The binder covers a patch of a universal stress protein made of neighbouring strands, the loops beside them and one side of a helix. The surface mixes charged, polar and hydrophobic side chains.

Target sequence: MYKQILVPVDLNEKGFADKAVELAVWHAKQSNAELHLLNVLPGIHMSMVSSYFPKDAAKKMKEDVSIQLNEFAAKFVDEEVVYKVHVSEGKPYVTILDYAERLGADLIVMPSHKRSKIDKVMLGSVASKVVENSPINVMVVKPQG

The starting design is an antibody Fv: VH: EVKLVESEGGLVQPGSSMKFSCTASGFTFSKYGMAWVRQVPGKGLEWVANITKNGKYKDYLDSLKSRFIISRDNAKNILYLQMSSLKSEDTATYYCARLNDKQEPAYWGQGTTLTVSS VL: DIVMTQSQKFMSTSVGDRVSVTCKASQNIESYLAWYQQKPGQSPKALIYSATKRISGVPDRFTGSGSGTDFTLTINNVQSEDLAYFCQQSFVPPYTFGGGTKLEIK

Co-folded model of the target and the binder:
């Protein structure tokens, strides 16, 4: 039985994120757990933006992504499930593990990013590093049809 | 008009049990999460417990978890707080509150005072 | 537990002034912060949610700002009432409150 479930969401790959979120919502309902949706932004790109544009440009981008993440959650998270959204800058697997610790998460549910059939990597580098370094259970969700 | 009315408080001895009710009106009760928050005279506010709109998810301040039970009756529009093994540090004004989507108290009742004294 | 610190327990001000009440979180809580007003002998009333958004019906003289660890409630055109203000984080349980800031109106 889980209490706090963390789900990293990549809004650019909606098809893969949908299945992981769907299973996380199911587990949240079974365990009466709170669901946390996290999007990680690349910090280097935002730093470069701020050096050339008004100093609030990075803040505006974060706000825009937060709106998109809330819209995504409204579509895919059942109304009875308590959820929160998070947008953070940084290295994906480090940020995911940081949030898991800060939120007191006891489950991470994330997609395995499927590479091309020529590529030997079945598990994306982010998911692999989260599984290797996580002190809590990690559910890696395959994008199967 | 959103209205939350807590039941009458009281003076009880340590080790006693007590149950507060909070009657809701002016909104569709079953569409909102609810909470209890308490305030010790001259001190700050302390979150006690939250309950989801359907009553299935409950969360408590850890120190109160073994002695306090939050519940709701959506047919009667009533929120409850069952308190057992009461201690002097439980002396406070207890507020019923309606939560927003972020688990924050958005509307508060008038409060009801519990005094635990030997 | 996340500690919410309101370093100013009392603030002296006058009717019509602009006042800033501050709240500091012991860790990054993003924008999961609410502000409450409490008059003597009354229950708290919600003013601001999500750090910056006013509750419906709250006058626009109340403005929330900040994110992360440092938050401010700005009160324009202070009224002649003896009021206290509290912050609360909603990032993770326990949902802790600040100790409060009381305005003393001259």
């Amino acid at each position: 039985m889980y209490k706090q479930i963390l789900v990293p969401v990549d809004l650019n790959e909606k098809g893969f994120a949908d299945k992981a979120v769907e299973l996380a919502v199911w587990h949240a309902k079974q365990s009466n757990a709170e669901l946390h949706l996290l999007n990680v932004l690349p910090g280097i790109h935002m730093s470069m933006v701020s050096s050339y544009f008004p100093k609030d440009a990075a803040k505006k981008m974060k706000e825009d992504v937060s709106i998109q993440l809330n819209e995504f959650a409204a579509k895919f998270v059942d109304e009875e499930v308590v959820y929160k959204v998070h947008v953070s800058e940084g290295k994906p697997y480090v940020t995911i593990l940081d949030y898991a610790e800060r939120l007191g998460a006891d489950l991470i549910v994330m997609p395995s990013h499927k590479r091309s059939k020529i590529d030997k990597v079945m598990l994306g580098s982010v998911a692999s590093k989260v599984v290797e370094n996580s002190p809590i259970n990690v559910m890696v969700v395959k994008p199967q049809g | 008009e959103v209205k939350l009315v807590e039941s009458e408080g009281g003076l009880v001895q340590p080790g006693s049990s007590m149950k507060f009710s909070c009657t809701a009106s002016g909104f569709t009760f079953s569409k909102y999460g609810m909470a209890w928050v308490r305030q010790v005279p001259g001190k700050g506010l302390e979150w006690v417990a939250n309950i989801t709109k359907n009553g299935k998810y409950k969360d408590y301040l850890d120190s109160l978890k073994s002695r306090f039970i939050i519940s709701r009756d959506n047919a009667k529009n009533i929120l409850y707080l069952q308190m057992s093994s009461l201690k002097s540090e439980d002396t406070a004004t207890y507020y019923c509150a309606r939560l927003n989507d972020k688990q924050e108290p958005a509307y508060w009742g008038q409060g009801t005072t519990l005094t635990v004294s030997s | 537990d996340i500690v919410m610190t309101q370093s100013q327990k009392f603030m002296s001000t006058s009717v019509g002034d602009r006042v800033s009440v501050t709240c500091k979180a012991s860790q990054n809580i993003e924008s999961y912060l609410a502000w409450y007003q409490q008059k003597p002998g009354q229950s708290p009333k919600a003013l601001i949610y999500s750090a910056t958004k006013r509750i419906s019906g709250v006058p626009d003289r109340f403005t929330g700002s900040g994110s992360g660890t440092d938050f401010t409630l700005t009160i324009n055109n202070v009224q002649s009432e003896d009021l206290a203000y509290f912050c609360q984080q909603s990032f993770v349980p326990p949902y802790t409150f600040g100790g409060g800031t009381k305005l003393e109106i001259k």

Numbering is sequential along each chain. All structures and changes in binding come from computation, not experiment. Each trial edits the template, meaning the best design so far, and is compared with it.

Trial 1 is heavy-chain K102Q + light-chain E30M. K102 only grazes target N70 and K84, while E30 lies against target H86 and Y99 and hydrogen-bonds to both. The result is a large predicted loss, and the variant cannot be placed reliably on the target. Methionine cannot replace those hydrogen bonds, a plausible cause, though the edits are not separated.

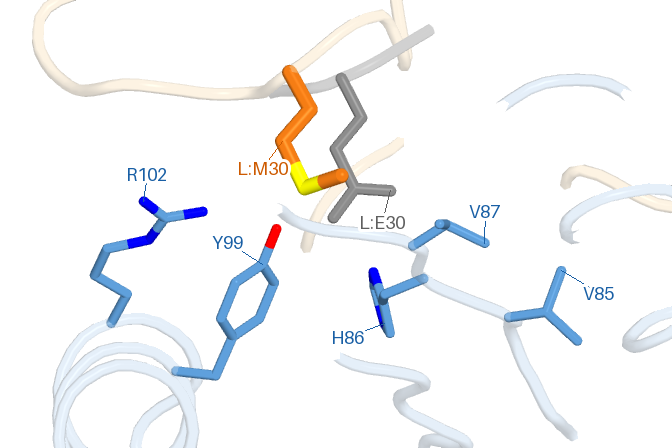
Light-chain E30M near target H86, Y99 and R102, with the old side chain gray, the new one orange and target residues blue. Here and below, any dashes link polar atoms that lie close in one sampled model; the text follows the consensus of the predictions, so the two can differ.

Trial 2 combines heavy-chain K53R + light-chain S90R. K53 forms a salt bridge with target E79, and the S90 backbone hydrogen-bonds to target K84. The variant scores far below the template, with no dependable placement. Since K53R keeps its charge, the likelier problem is the bulky, positive R90 near target K84.

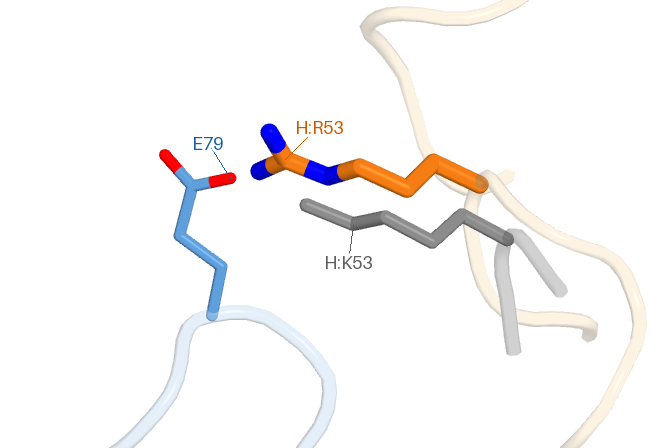
Heavy-chain K53R beside target E79.

Trial 3, light-chain E30V + S90D, changes the glutamate bonded to target H86 and Y99 and the serine whose backbone meets target K84. It ranks far lower, and its contacts are uncertain. An acid near K84 looks complementary, but it may fit poorly or fail to offset the loss of E30's hydrogen bonds.

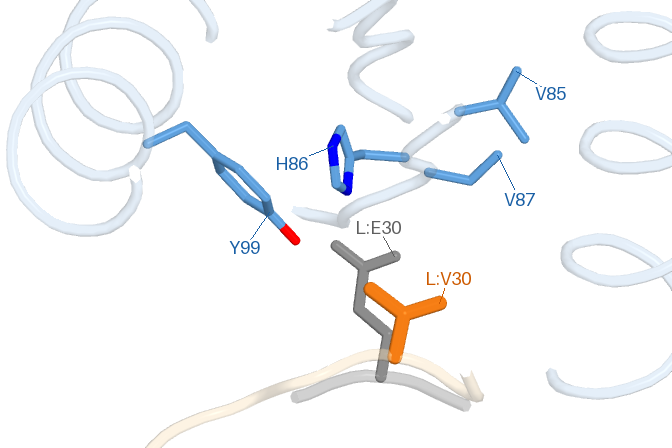
Light-chain E30V with target V85, H86, V87 and Y99.

In trial 4, heavy-chain K56N + light-chain E30D alters a lysine whose backbone bonds to target N32 and shortens the acid facing target H86 and Y99. Predicted binding is about unchanged, so the template stays. N56 just brushes N32. D30 keeps the bond to Y99 and trades H86 for a salt bridge with target R102. Light-chain Y32 gains a hydrogen bond to H86, and light-chain Q27 and N28 add bonds to R102. The shorter acid appears workable because neighbouring contacts compensate.

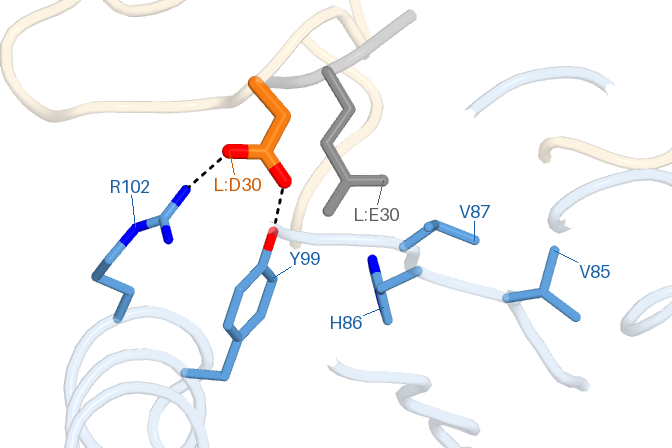
Light-chain E30D among target H86, Y99 and R102.

Trial 5 makes heavy-chain K56R + light-chain Y32K. K56 meets target N32 through its backbone; Y32 rests against target K84 and hydrogen-bonds to the target V85 backbone. The pair is predicted to diminish binding sharply, leaving no clear binding arrangement. Replacing a ring with a lysine next to K84 may introduce repulsion.

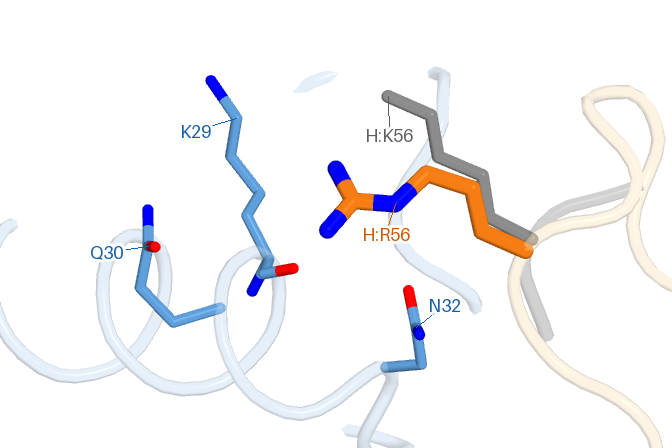
Heavy-chain K56R near target K29, Q30 and N32.

Trial 6 introduces heavy-chain Y57R + Q103R, where Y57 leans on target N32 and Q103 on target V82. The modelled interface deteriorates severely, and no trustworthy contacts emerge. A long, charged side chain may suit the spot beside hydrophobic V82 poorly, but this pair cannot assign blame.

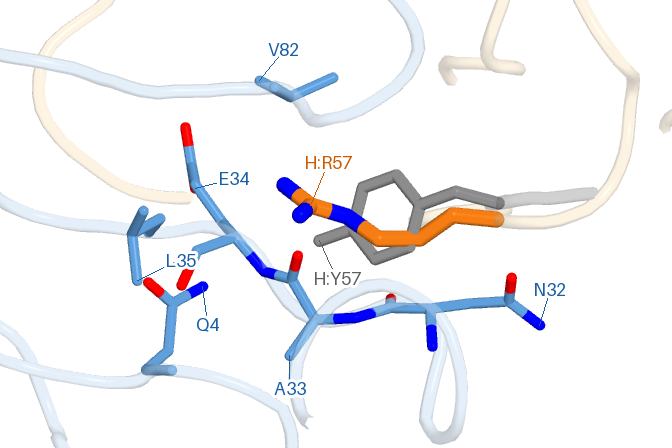
Heavy-chain Y57R with target Q4, N32, E34 and V82.

Trial 7, light-chain Y32D + F91I, replaces two aromatics. Y32 contacts target K84 and V85, while F91 nestles against target H86, Y99 and L103 and bonds to K84 through its backbone. The predicted loss is large, with no settled placement. Isoleucine may cover that patch less well than a flat ring, and the new charge at light-chain 32 could also cost.

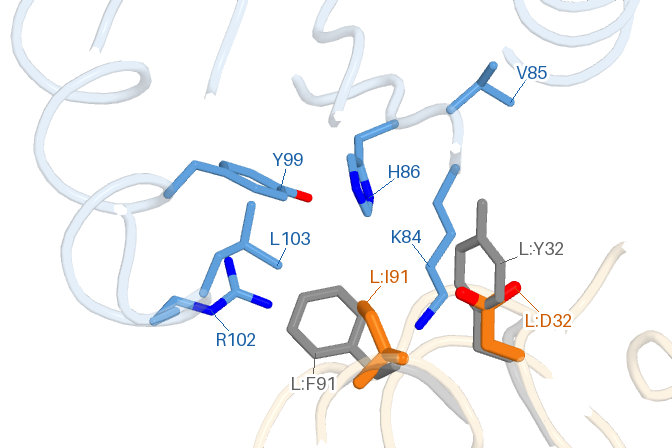
Light-chain Y32D + F91I facing target K84, H86, Y99 and L103.

Trial 8 pairs heavy-chain K56H + light-chain E30S, at the backbone contact with target N32 and the hydrogen bonds to target H86 and Y99, respectively. It scores far below the template, and its position is unresolved. Serine is polar but probably lacks the reach and charge to stand in for the acid.

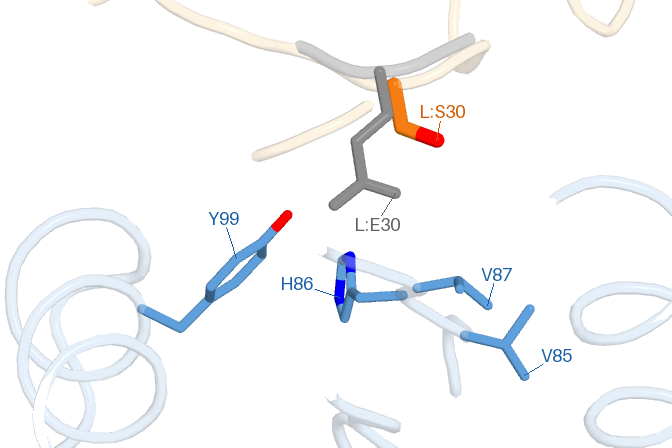
Light-chain E30S near target H86 and Y99.

Trial 9 puts hydrophobic residues at those same contacts, with heavy-chain K56L + light-chain E30V. The design ranks far lower and has no reliable fit. Valine offers no side-chain hydrogen bonds, again suggesting a role for the acid, although K56L may contribute.

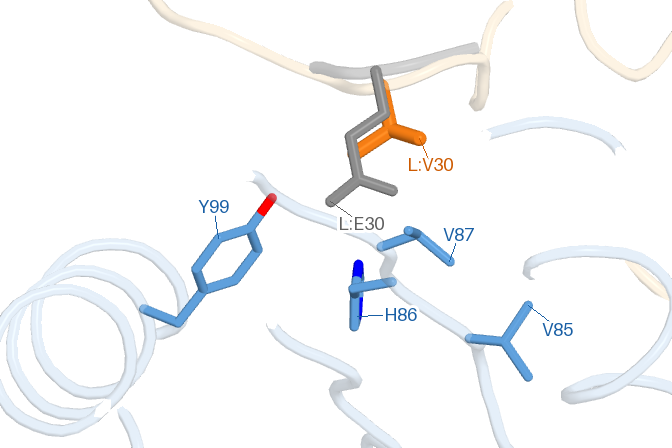
Light-chain E30V beside target H86 and Y99.

Trial 10 is light-chain F91S + Y95D. F91 covers target H86, Y99 and L103, and Y95 hydrogen-bonds to target K84. A large predicted loss follows, with the new contacts undetermined. Swapping both rings for small polar groups probably removes too much contact surface.

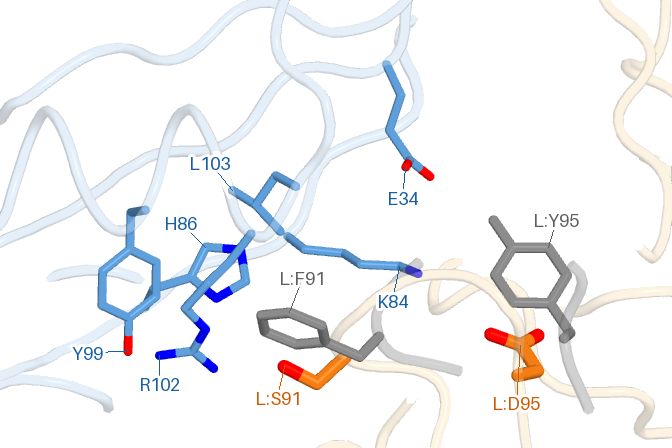
Light-chain F91S + Y95D with target E34, K84, H86, Y99 and L103.

Trial 11 applies heavy-chain K56Q + light-chain E30L to the lysine at target N32 and the glutamate at target H86 and Y99. The modelled interface deteriorates greatly, and placement is doubtful. Leucine is close to glutamate in size, so filling the space seems insufficient.

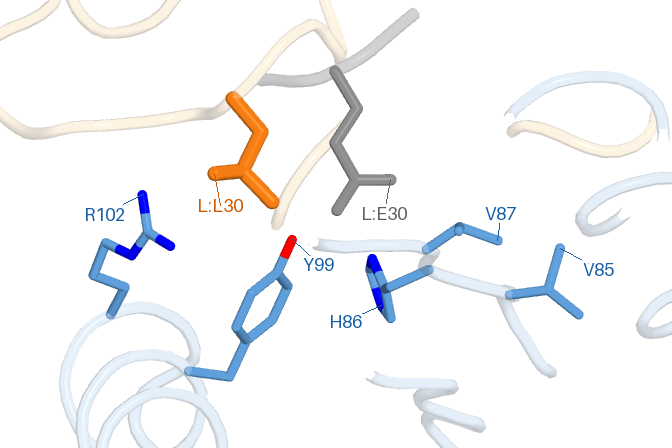
Light-chain E30L near target H86, Y99 and R102.

Trial 12 makes heavy-chain Y57K + K58T. Y57 sits against target N32, while K58 has no lasting target contact. The pair is predicted to boost binding and becomes the template. K57 now stretches along target N32, A33 and E34, T58 remains uninvolved, and heavy-chain K65 no longer sits near the like-charged target K3. A flexible positive chain near acidic E34 may help, as may the reduced repulsion, but neither edit is isolated.

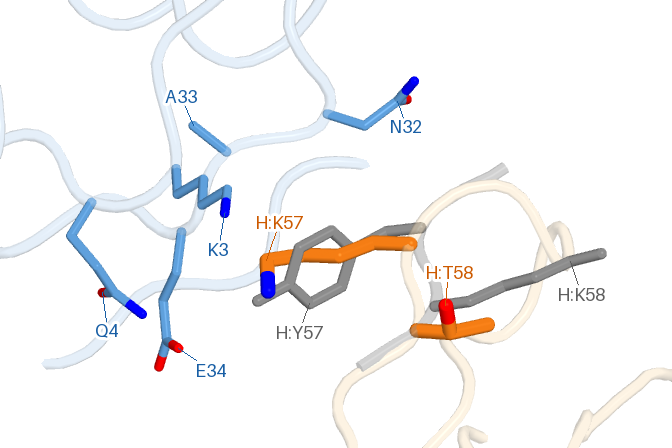
Heavy-chain Y57K + K58T near target K3, N32, A33 and E34.

Trial 13, heavy-chain T52S + K57R, changes a threonine touching target V82 and the lysine lying along target N32 to E34. It scores above the template, and both edits carry forward. S52 scarcely reaches V82, while R57 lies against E34 and hydrogen-bonds to target Q4 and the backbones of target K3 and N32. Arginine's multiple donors plausibly explain the gain, though T52S may share in it. This also shifts suspicion in trial 6 toward heavy-chain Q103R.

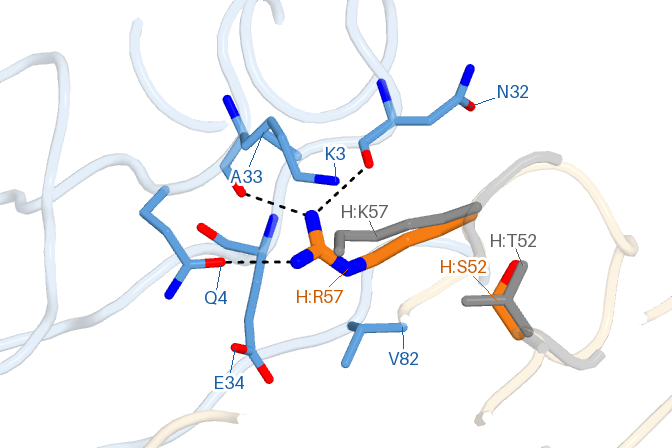
Heavy-chain T52S + K57R with target K3, Q4, N32, E34 and V82.

Trial 14 combines heavy-chain R57Q + light-chain V92P. R57 holds the network just described, and V92 touches target L103. The variant ranks far lower. Q57 bonds to the target Y2 backbone and contacts target K3 and N32, while P92 still meets L103. Heavy-chain K53 loses a bond to the target E79 backbone, although other bonds appear elsewhere. Losing arginine's network or constraining the light-chain loop with proline could be responsible.

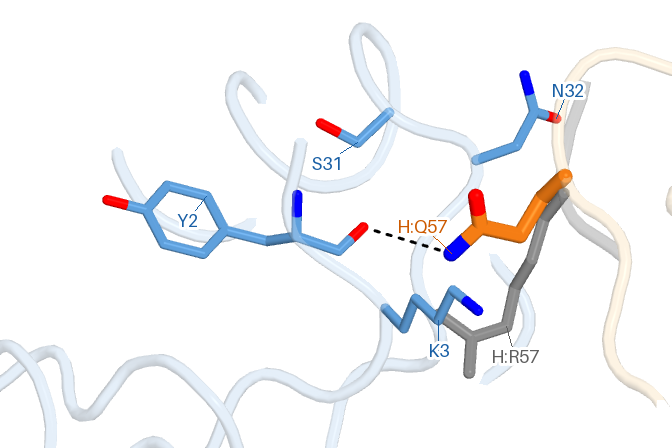
Heavy-chain R57Q near target Y2, K3 and N32.

Trial 15 is heavy-chain N54V + light-chain Y32F. N54 skims target E80; Y32 lies against target K84 and H86 and bonds to the target V85 backbone. The variant scores about level with the template, which is retained. V54 remains marginal, and F32 keeps the ring contacts without the hydrogen bond, suggesting that the hydroxyl is dispensable.

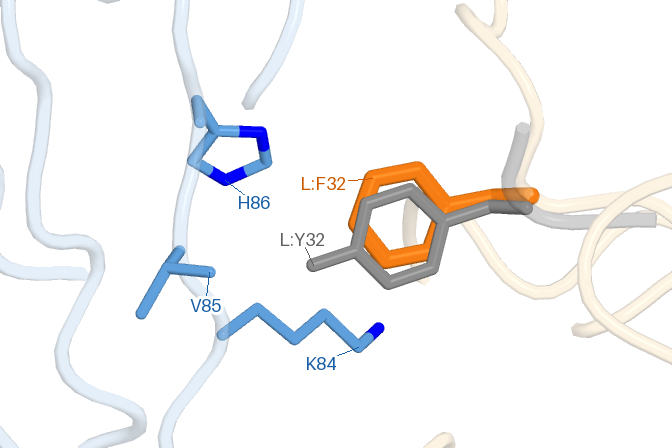
Light-chain Y32F beside target K84, V85 and H86.

Trial 16 introduces heavy-chain N54K + light-chain P93S. N54 hardly reaches target E80, and P93 has no consistent contact. The modelled interface improves, making this the template. K54 forms a salt bridge with target E79 and a backbone bond to E80, while the S93 backbone bonds to target E34. Heavy-chain S52 and K56 also engage E80, as some heavy-chain contacts with target K3, N32 and the E79 backbone disappear. Lysine plausibly draws its loop toward the acids, and replacing proline frees a backbone NH; either could drive the gain.

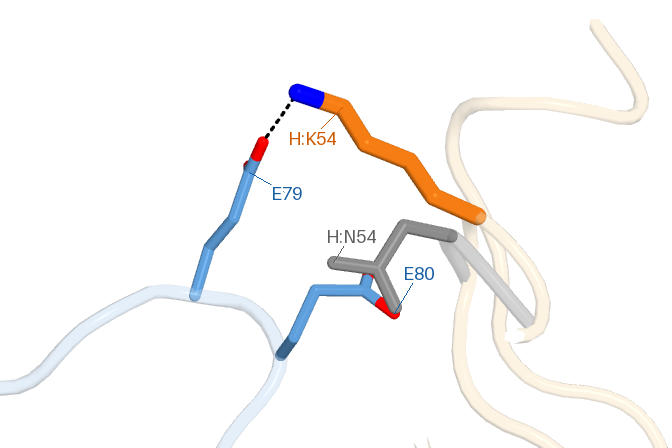
Heavy-chain N54K with target E79 and E80.

Trial 17 makes heavy-chain K56H + light-chain Y32S. K56 touches target E80 and bonds to it through its backbone, while Y32 contacts target K84 and V85. There is no clear predicted change, and the template stands. H56 preserves both contacts, consistent with a mainly backbone role. S32 loses touch with the target, but light-chain Y95 settles against K84 and light-chain E30 gains a salt bridge with target R102, which may compensate.

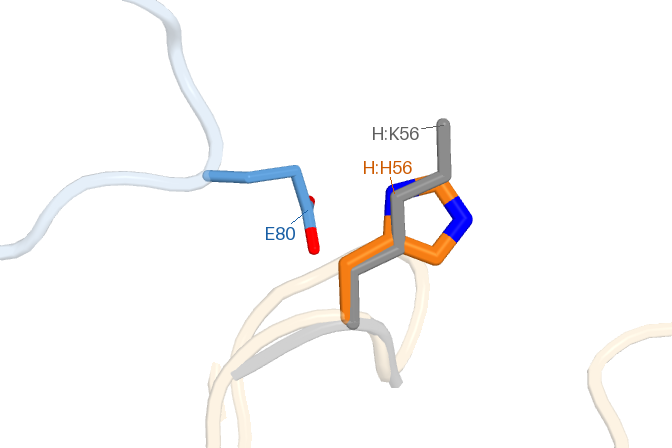
Heavy-chain K56H beside target E80.

The best design is that of trial 16, which ranks far higher than the start. It carries heavy-chain T52S + N54K + Y57R + K58T and light-chain P93S.

Final sequence: VH: EVKLVESEGGLVQPGSSMKFSCTASGFTFSKYGMAWVRQVPGKGLEWVANISKKGKRTDYLDSLKSRFIISRDNAKNILYLQMSSLKSEDTATYYCARLNDKQEPAYWGQGTTLTVSS VL: DIVMTQSQKFMSTSVGDRVSVTCKASQNIESYLAWYQQKPGQSPKALIYSATKRISGVPDRFTGSGSGTDFTLTINNVQSEDLAYFCQQSFVSPYTFGGGTKLEIK

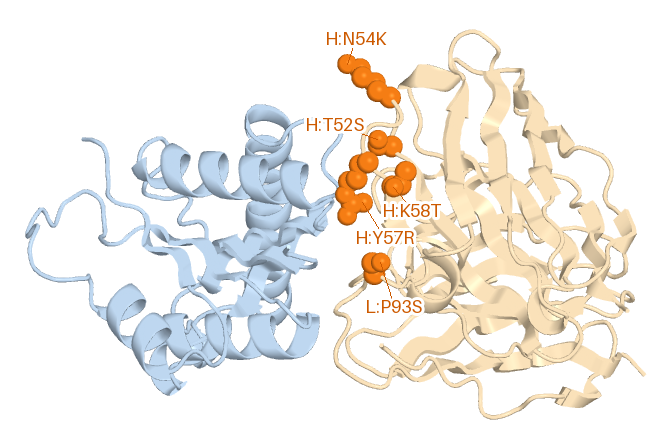
The whole final complex, with the target pale blue, the binder pale orange and side chains that differ from the start as orange spheres.

On the light chain, the predictions favor an acid at position 30, facing target H86, Y99 and R102, and phenylalanine at 91 over target H86, Y99 and L103, with V92 extending the hydrophobic contact. On the heavy chain, they favor arginine at 57 by target N32, and lysine at 54 with a small hydrogen-bonding residue at 52 for target E79 and E80. Backbone bonds from heavy-chain 53 and 56 and light-chain 90 and 93 support these contacts, with serine at 93 part of a favored pair.

Light-chain 32 tolerates phenylalanine or serine, but both charged replacements accompany large predicted losses. The predictions also argue against neutral residues at light-chain 30, charges at light-chain 90, removing the ring at light-chain 91, arginine at heavy-chain 103, and heavy-chain R57Q + light-chain V92P. Because every trial changes two residues, each single-position preference remains an inference.